Mutating a helical minibinder against diadenosine tetraphosphate hydrolase

The target was a diadenosine tetraphosphate hydrolase from Planctomycetota, or possibly one domain of it. The site combined a helical surface, rich in arginine and glutamate, with neighboring loops bearing aspartate, proline and serine.

Target sequence: MTSACGVCAIHENERLGELVAWESDRWILRHHAAPAPLAGWFLLDTKRHVASAADFDAHEEAEFAHVLGAAMRAIRSAVDVPRVYVILFGEGAQHVHAHLIPRDPSQSGTAAWEIADWYRAVDSGKRTAAPSHEIARAVQRVREEMRTAVKI

Starting binder, 81 residues: SNKERIEELLEQLKEIYEIMEEMVENGTYTIEELLKYKKEAKKIEDEAHDLYLEDPELADLQKEARAVQRKIVAIVNAKAR

Here is the predicted structure of the unmutated complex.
Amino acid sequence: MTSACGVCAIHENERLGELVAWESDRWILRHHAAPAPLAGWFLLDTKRHVASAADFDAHEEAEFAHVLGAAMRAIRSAVDVPRVYVILFGEGAQHVHAHLIPRDPSQSGTAAWEIADWYRAVDSGKRTAAPSHEIARAVQRVREEMRTAVKI
Amino acid sequence: SNKERIEELLEQLKEIYEIMEEMVENGTYTIEELLKYKKEAKKIEDEAHDLYLEDPELADLQKEARAVQRKIVAIVNAKAR
């Protein structure tokens, strides 16, 4: 693991627990840290410093689809959206972190390519971040949903 | 009491649902009006959830409130195209 990895640093942060909805031996499901683009925007990280899904070990590869699907269903139910988008980029942080983005078609600007730009807009201050109390609620609701969802 | 309050919130959700069903049945709605009810229902159910977190014995009432709120969301999703 490199000390320069932002995802590894997040996992070592003492405040991580406030954002974690679910955790296993190999995975962390956490809300996007402040400033967050939406309440209900989660990330699914490998615990191991793995640069790409192409580099998963056998256990990560075997588990990924099941864990991802369970997380997406939990978020969908917890925040009452018909769809959750998955974005897995790795240029800036080369540690697997899949964005799980709640898609509400009744909310303008949340279509695929539009919503992908929101976290850059929030990070730059062009868009208002999600309120902390809504983030905390989203985390609590996803925790409730995950208690019954994943058996690994 | 928290129980009396969550029962009031549940009745408010049921009233919203009945209003929205009537609006849809009669064709007397705009999507903007339905979205306003969806936002109101979210606030009401958020309060119900907070009461449940304070008093876990209210779990069944909170689940009932959630179920009604989900029906409200379903109406909006069906009409948001």

The binder faced the site with its second and third helices. Helix 2 ran past the target's R137, Q140, R141 and E144 and also reached D104 and S106, while helix 3 met the target's S77, A78 and D80. All structures and binding effects described here came from computation rather than measurement. Each mutant was made from the working design, initially the starting binder, and compared with it. Mutations always refer to binder residues.

E45Q was predicted to weaken binding. The binder's E45, on helix 2, had formed a salt bridge with the target's R141, and the mutant could not be placed reliably on the target. Glutamine has nearly the shape of glutamate but no charge, which suggested that the negative charge mattered here. The mutation was dropped.

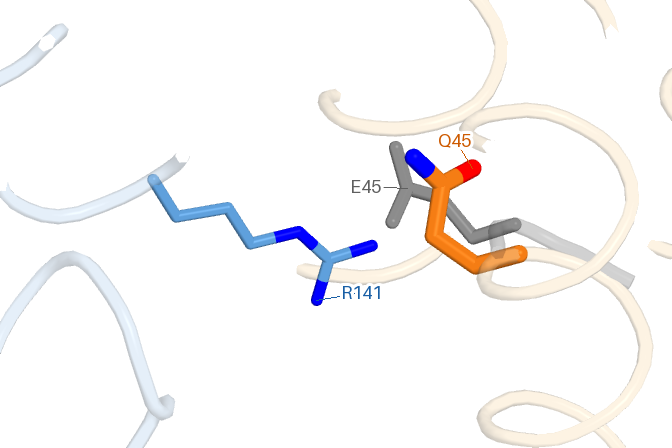
E45Q beside the target's R141, with the old side chain in gray, the new one in orange and target residues in blue. These views use one predicted model apiece and draw its polar contacts as dashes; the description keeps to bonds found in a majority of the models.

D46A + D50T + R66W + R70S came out behind in the prediction and was discarded. On helix 2, the binder's aspartates had paired with the target's R137, and D46 with R141 too. On helix 3, its arginines had formed salt bridges with the target's D80 and hydrogen bonds to the backbone around S77. Removing all these charges left no dependable model of the complex, and the cost could not be divided among them.

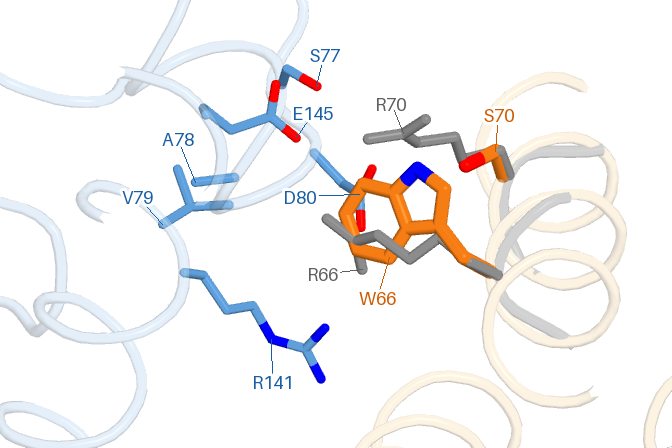
R66W and R70S, overlaid on the earlier design's pose, near the target's S77, A78, D80, R141 and E145.

L35I was predicted to be beneficial. The helix 2 leucine had only grazed the target's S106, whereas isoleucine packed against it. Elsewhere, the binder's N77 gained contact with the target's P82, and the binder's A80 with the target's P105. Isoleucine branches closer to the backbone, which may have let the binder settle more snugly against these loops. This mutant became the working design.

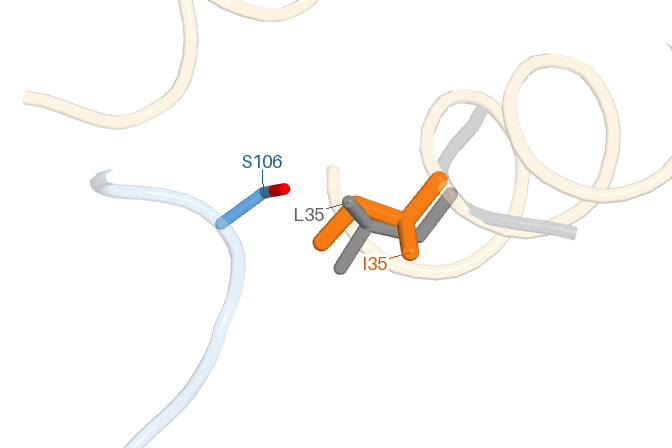
L35I next to the target's S106.

E45Q + R66L + Q69Y + V76P fell far behind in the prediction, with no trustworthy pose, and was not kept. It removed the binder's salt bridges to the target's R141 and D80 from positions 45 and 66, and replaced the glutamine that had hydrogen-bonded to D80. The binder's V76 had only brushed the target's S106, but a proline there could have distorted helix 3. Any of these might have contributed.

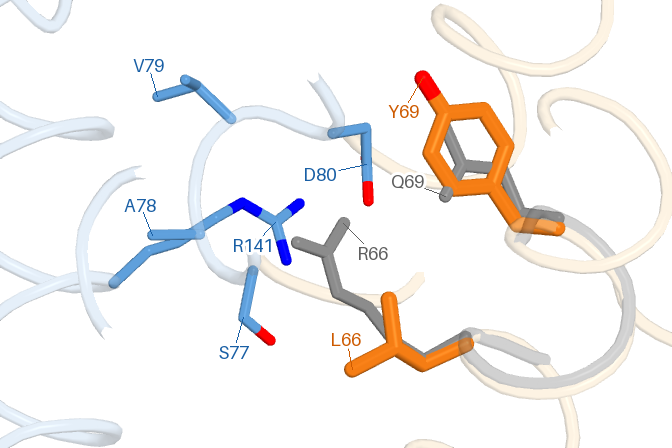
R66L and Q69Y, overlaid on the earlier design's pose, with the target's S77, A78, D80 and R141.

I35D + E45L + R66Q + A80I was predicted to be strongly deleterious and was also set aside. The binder's I35 and A80 had packed against the target's S106 and P105, respectively. The mutant put a charge at the first position and more bulk at the second, while again neutralizing the binder's E45 and R66. Its placement was too uncertain to show which change hurt.

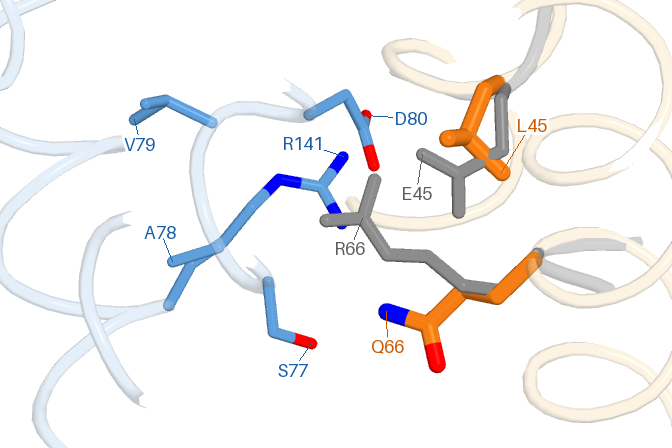
R66Q and E45L, overlaid on the earlier design's pose, with the target's S77, A78, D80 and R141.

For K42Y, the prediction was weaker binding. In the working design, this helix 2 lysine had formed a salt bridge with the target's E134; tyrosine instead hydrogen-bonded to the target's D80. Neighbors rearranged as well: the binder's H49 shifted its packing from the target's R141 to R137, and the binder's E45 gained a salt bridge with R137 while D50 lost one. The new contacts apparently did not repay those lost, so lysine stayed.

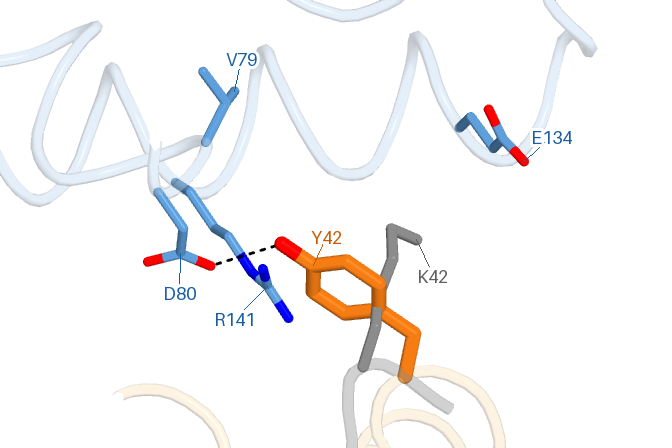
K42Y among the target's V79, D80, E134 and R141.

D46F + R70Y was predicted to weaken binding greatly and was rejected. The binder's D46 had paired with the target's R137 and R141, whereas its R70 by now made only glancing contact with the target's S77 and D80. That made the bulky, uncharged phenylalanine the likelier cause, although without a credible pose or separate mutants this remained an inference.

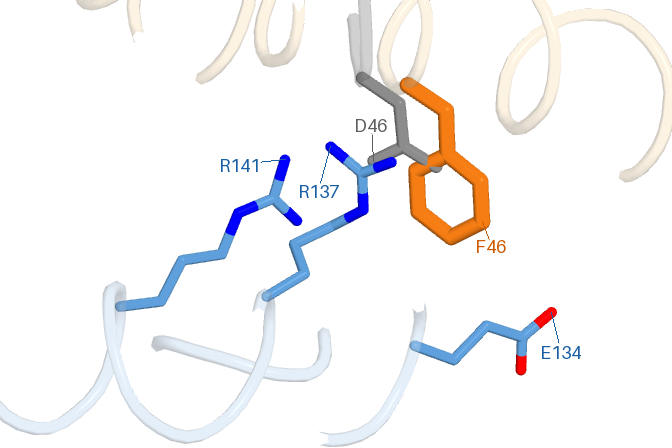
D46F near the target's E134, R137 and R141.

A80I was predicted to be neutral. At the end of helix 3, isoleucine packed on the target's P105 just as alanine had. The binder's K38 lost its hydrogen bond to the target's S106, while it and the binder's N77 gained bonds to the backbone of the target's D80. The position evidently had room for a larger side chain, but the working design kept alanine.

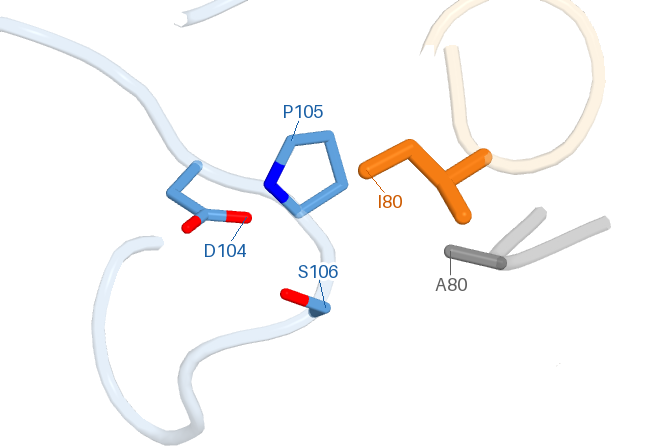
A80I beside the target's D104, P105 and S106.

K38A + L53M came out far behind in the prediction and was not carried forward. On helix 2, the binder's K38 had formed a salt bridge with the target's D104 and a hydrogen bond to S106, and its L53 had packed on the target's Q140. No convincing complex emerged. Alanine cannot replace the lysine's polar contacts, whereas methionine resembles leucine, so K38A seemed the more disruptive change, though neither was tested alone.

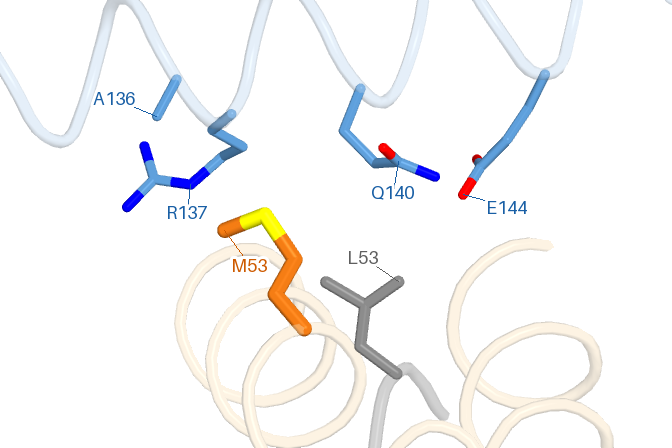
L53M near the target's A136, R137, Q140 and E144.

R66W by itself was predicted to be highly deleterious, and the pose became uncertain. The binder's arginine had formed a salt bridge with the target's D80, hydrogen-bonded to the backbone of S77 and A78, and packed on R141 despite their like charges. Tryptophan is rigid and uncharged and has just one side-chain hydrogen-bond donor, so it probably could not reproduce this network. Arginine was retained.

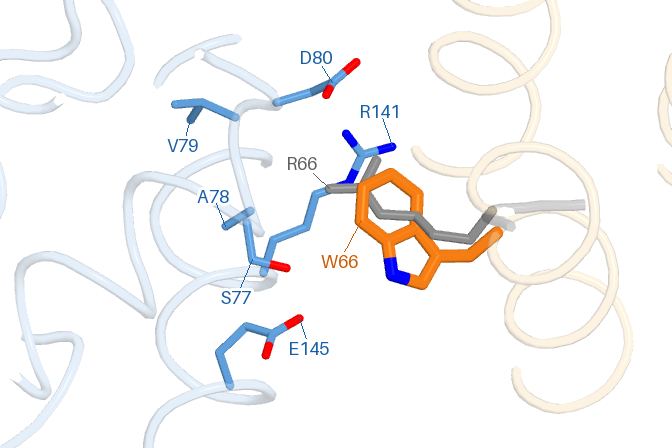
R66W with the target's S77, A78, D80, R141 and E145.

H49F + N77Y came out far ahead in the prediction. On helix 2, histidine had hydrogen-bonded to the target's R137 and E144 and packed on R141; phenylalanine gave up the hydrogen bonds but packed across R137, Q140, R141 and E144. Long polar side chains have hydrocarbon stems, which can make a good bed for a nonpolar ring. On helix 3, asparagine had packed only on the target's P82, whereas tyrosine lay against V81, P82, D104 and P105 and hydrogen-bonded to D104 and the D80 backbone. The binder's Y52 also gained contact with the target's E144, while a few contacts elsewhere lapsed, including the binder's A80 with the target's P105. Either ring, or both, could have driven the gain, and both entered the working design.

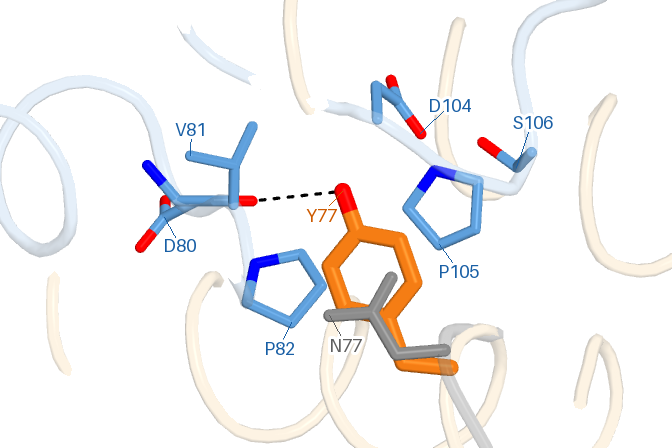
N77Y against the target's D80, V81, P82, D104, P105 and S106.

D46N + A80M left predicted binding about the same and was not adopted. The binder's N46 still packed on the target's R137, but offered a hydrogen bond to R141 in place of the aspartate's salt bridges. Methionine reached the target's P105 and S106, where alanine no longer made steady contact, while the binder's Y77 lost packing on the target's V81 and D104. Gains and losses may have canceled.

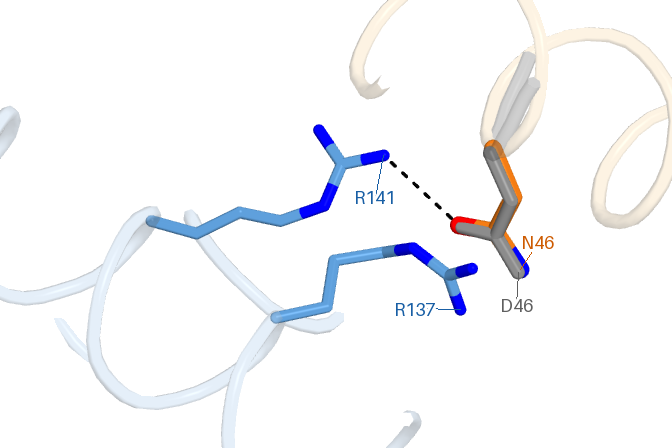
D46N beside the target's R137 and R141.

Y17L + D46N was predicted to be deleterious, so the working design stood. The binder's N46 again traded salt bridges for a hydrogen bond to the target's R141. Position 17, on helix 1, made no lasting target contact with either side chain. The lost charge or an effect within the binder's own fold could have been responsible; the contacts did not settle it.

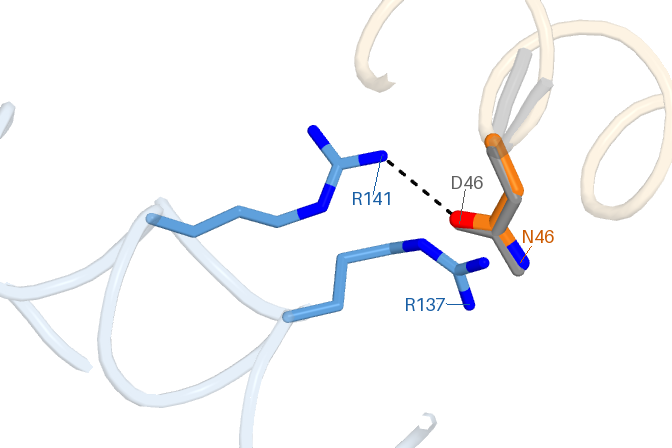
D46N with the target's R137 and R141.

D46F + F49Y was predicted to weaken binding sharply and was discarded. The binder lost its aspartate's salt bridges to the target's R137 and R141, and the ring packed between the target's R137 and E144 acquired a hydroxyl. No reliable pose remained. Both mutants containing D46F had fared very poorly, hinting at crowding there, so the tyrosine could not be judged on its own.

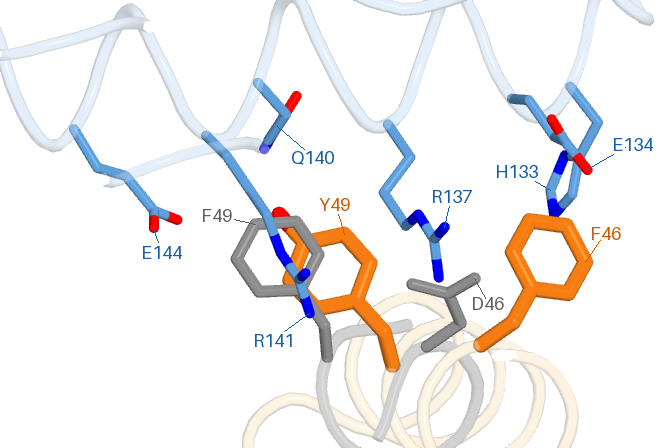
F49Y and D46F near the target's R137, Q140, R141 and E144.

D46N + Y52R + E57S + R70K was predicted to strengthen binding. On helix 2, tyrosine 52 had packed on and hydrogen-bonded to the target's E144, and arginine replaced this with a salt bridge. The binder's K70 preserved the arginine's links to the target's S77 and D80 and added a bond to the S77 backbone, but lost the salt bridge with E145. The binder's N46 behaved as before, its loop position 57 made no steady target contact, and its Y77 gave up some loop contacts. The new charge pair was a plausible but unproven source of the gain. All four mutations joined the working design.

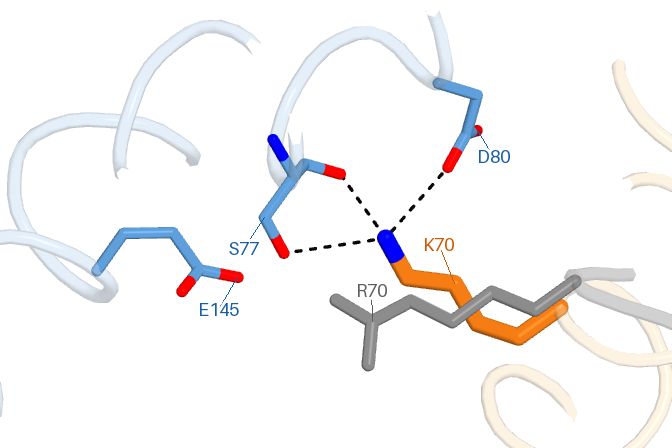
R70K near the target's S77, D80 and E145.

E45K + N46I landed far behind in the prediction and was dropped. The binder's E45 had paired with the target's R141, to which its N46 had hydrogen-bonded. Lysine would bring a positive charge toward that arginine, and isoleucine has no side-chain group for hydrogen bonding. Both were reasonable explanations for the absence of a well-defined complex.

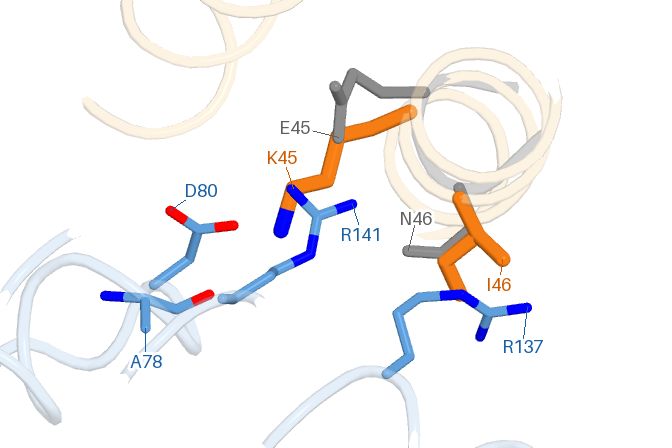
E45K and N46I, overlaid on the earlier design's pose, with the target's A78, D80, R137 and R141.

M23K + A80M came out ahead in the prediction. Unlike alanine, the binder's M80 packed on the target's P105 and S106, and its Y77 regained the hydrogen bond to the backbone of the target's D80. Position 23, on helix 1, had no steady target contact before or after. Methionine's reach offered the visible explanation, but A80M had earlier been part of a neutral pair, and an indirect effect of M23K could not be excluded. Both were carried into the working design.

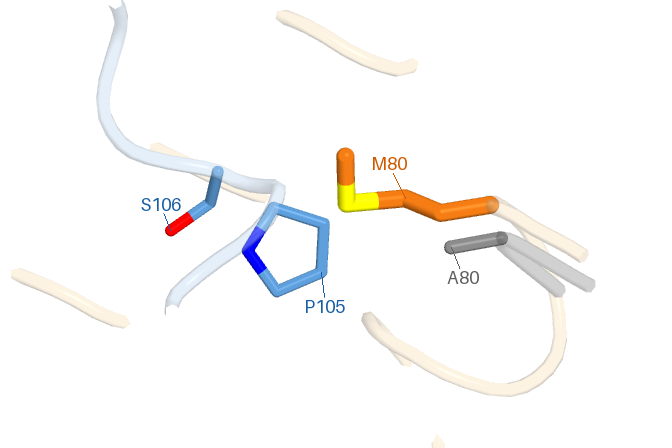
A80M against the target's P105 and S106.

K36A + L61I made no real difference to predicted binding and was not kept. Neither position 36 on helix 2 nor position 61 on helix 3 held a steady contact with the target, before or after mutation, which fitted the unchanged outcome.

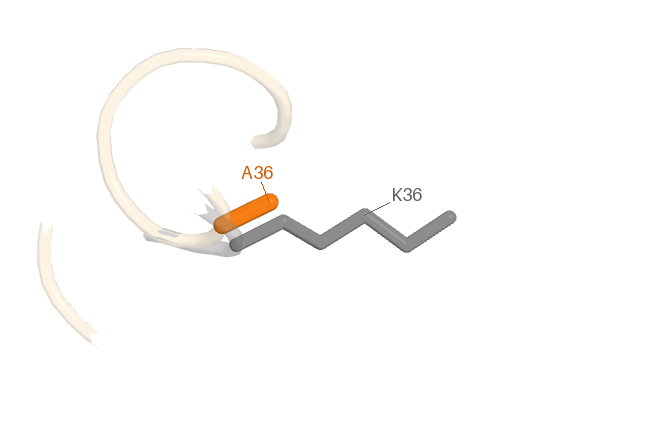
K36A, with no target residue close enough to be drawn.

The best design overall therefore carried M23K + L35I + D46N + H49F + Y52R + E57S + R70K + N77Y + A80M. It came out far ahead of the starting binder in the prediction, and its interface was modelled with confidence.

Final binder: SNKERIEELLEQLKEIYEIMEEKVENGTYTIEELIKYKKEAKKIENEAFDLRLEDPSLADLQKEARAVQKKIVAIVYAKMR

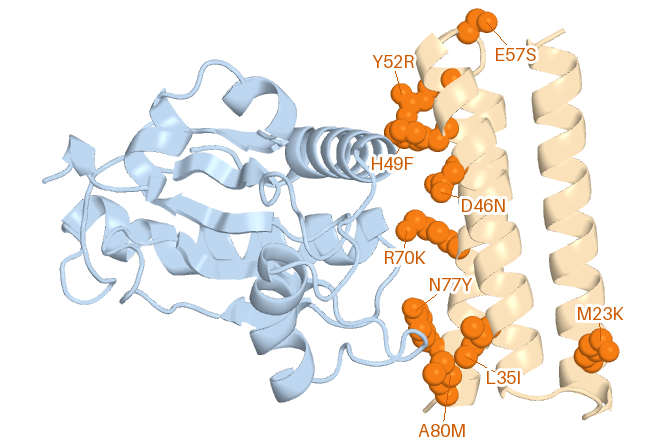
The whole final complex, with the target in pale blue, the binder in pale orange and side chains that differ from the start as orange spheres.

For this target, the predictions favored a framework of complementary charges. The clearest cases were the binder's E45 facing the target's R141, and the binder's R66 engaging the target's D80 and nearby backbone. Lysine was preferred to tyrosine at binder position 42. With less direct evidence, the predictions also favored the binder's K38 at the target's D104, its D50 at R137, its R52 at E144, and its Q69 and a basic residue at position 70 beside the target's D80. Binder position 46 accepted a small polar side chain, aspartate or asparagine.

Around that framework, the predictions favored close packing: the binder's F49 across the target's helix from R137 to E144, its Y77 against the loops bearing P82 and D104, and its I35 and probably M80 at the P105–S106 loop. They argued against removing the charge at binder positions 45 or 66 and, more tentatively because those mutations came in groups, against stripping K38, placing bulky hydrophobic residues at position 46 or putting proline into helix 3.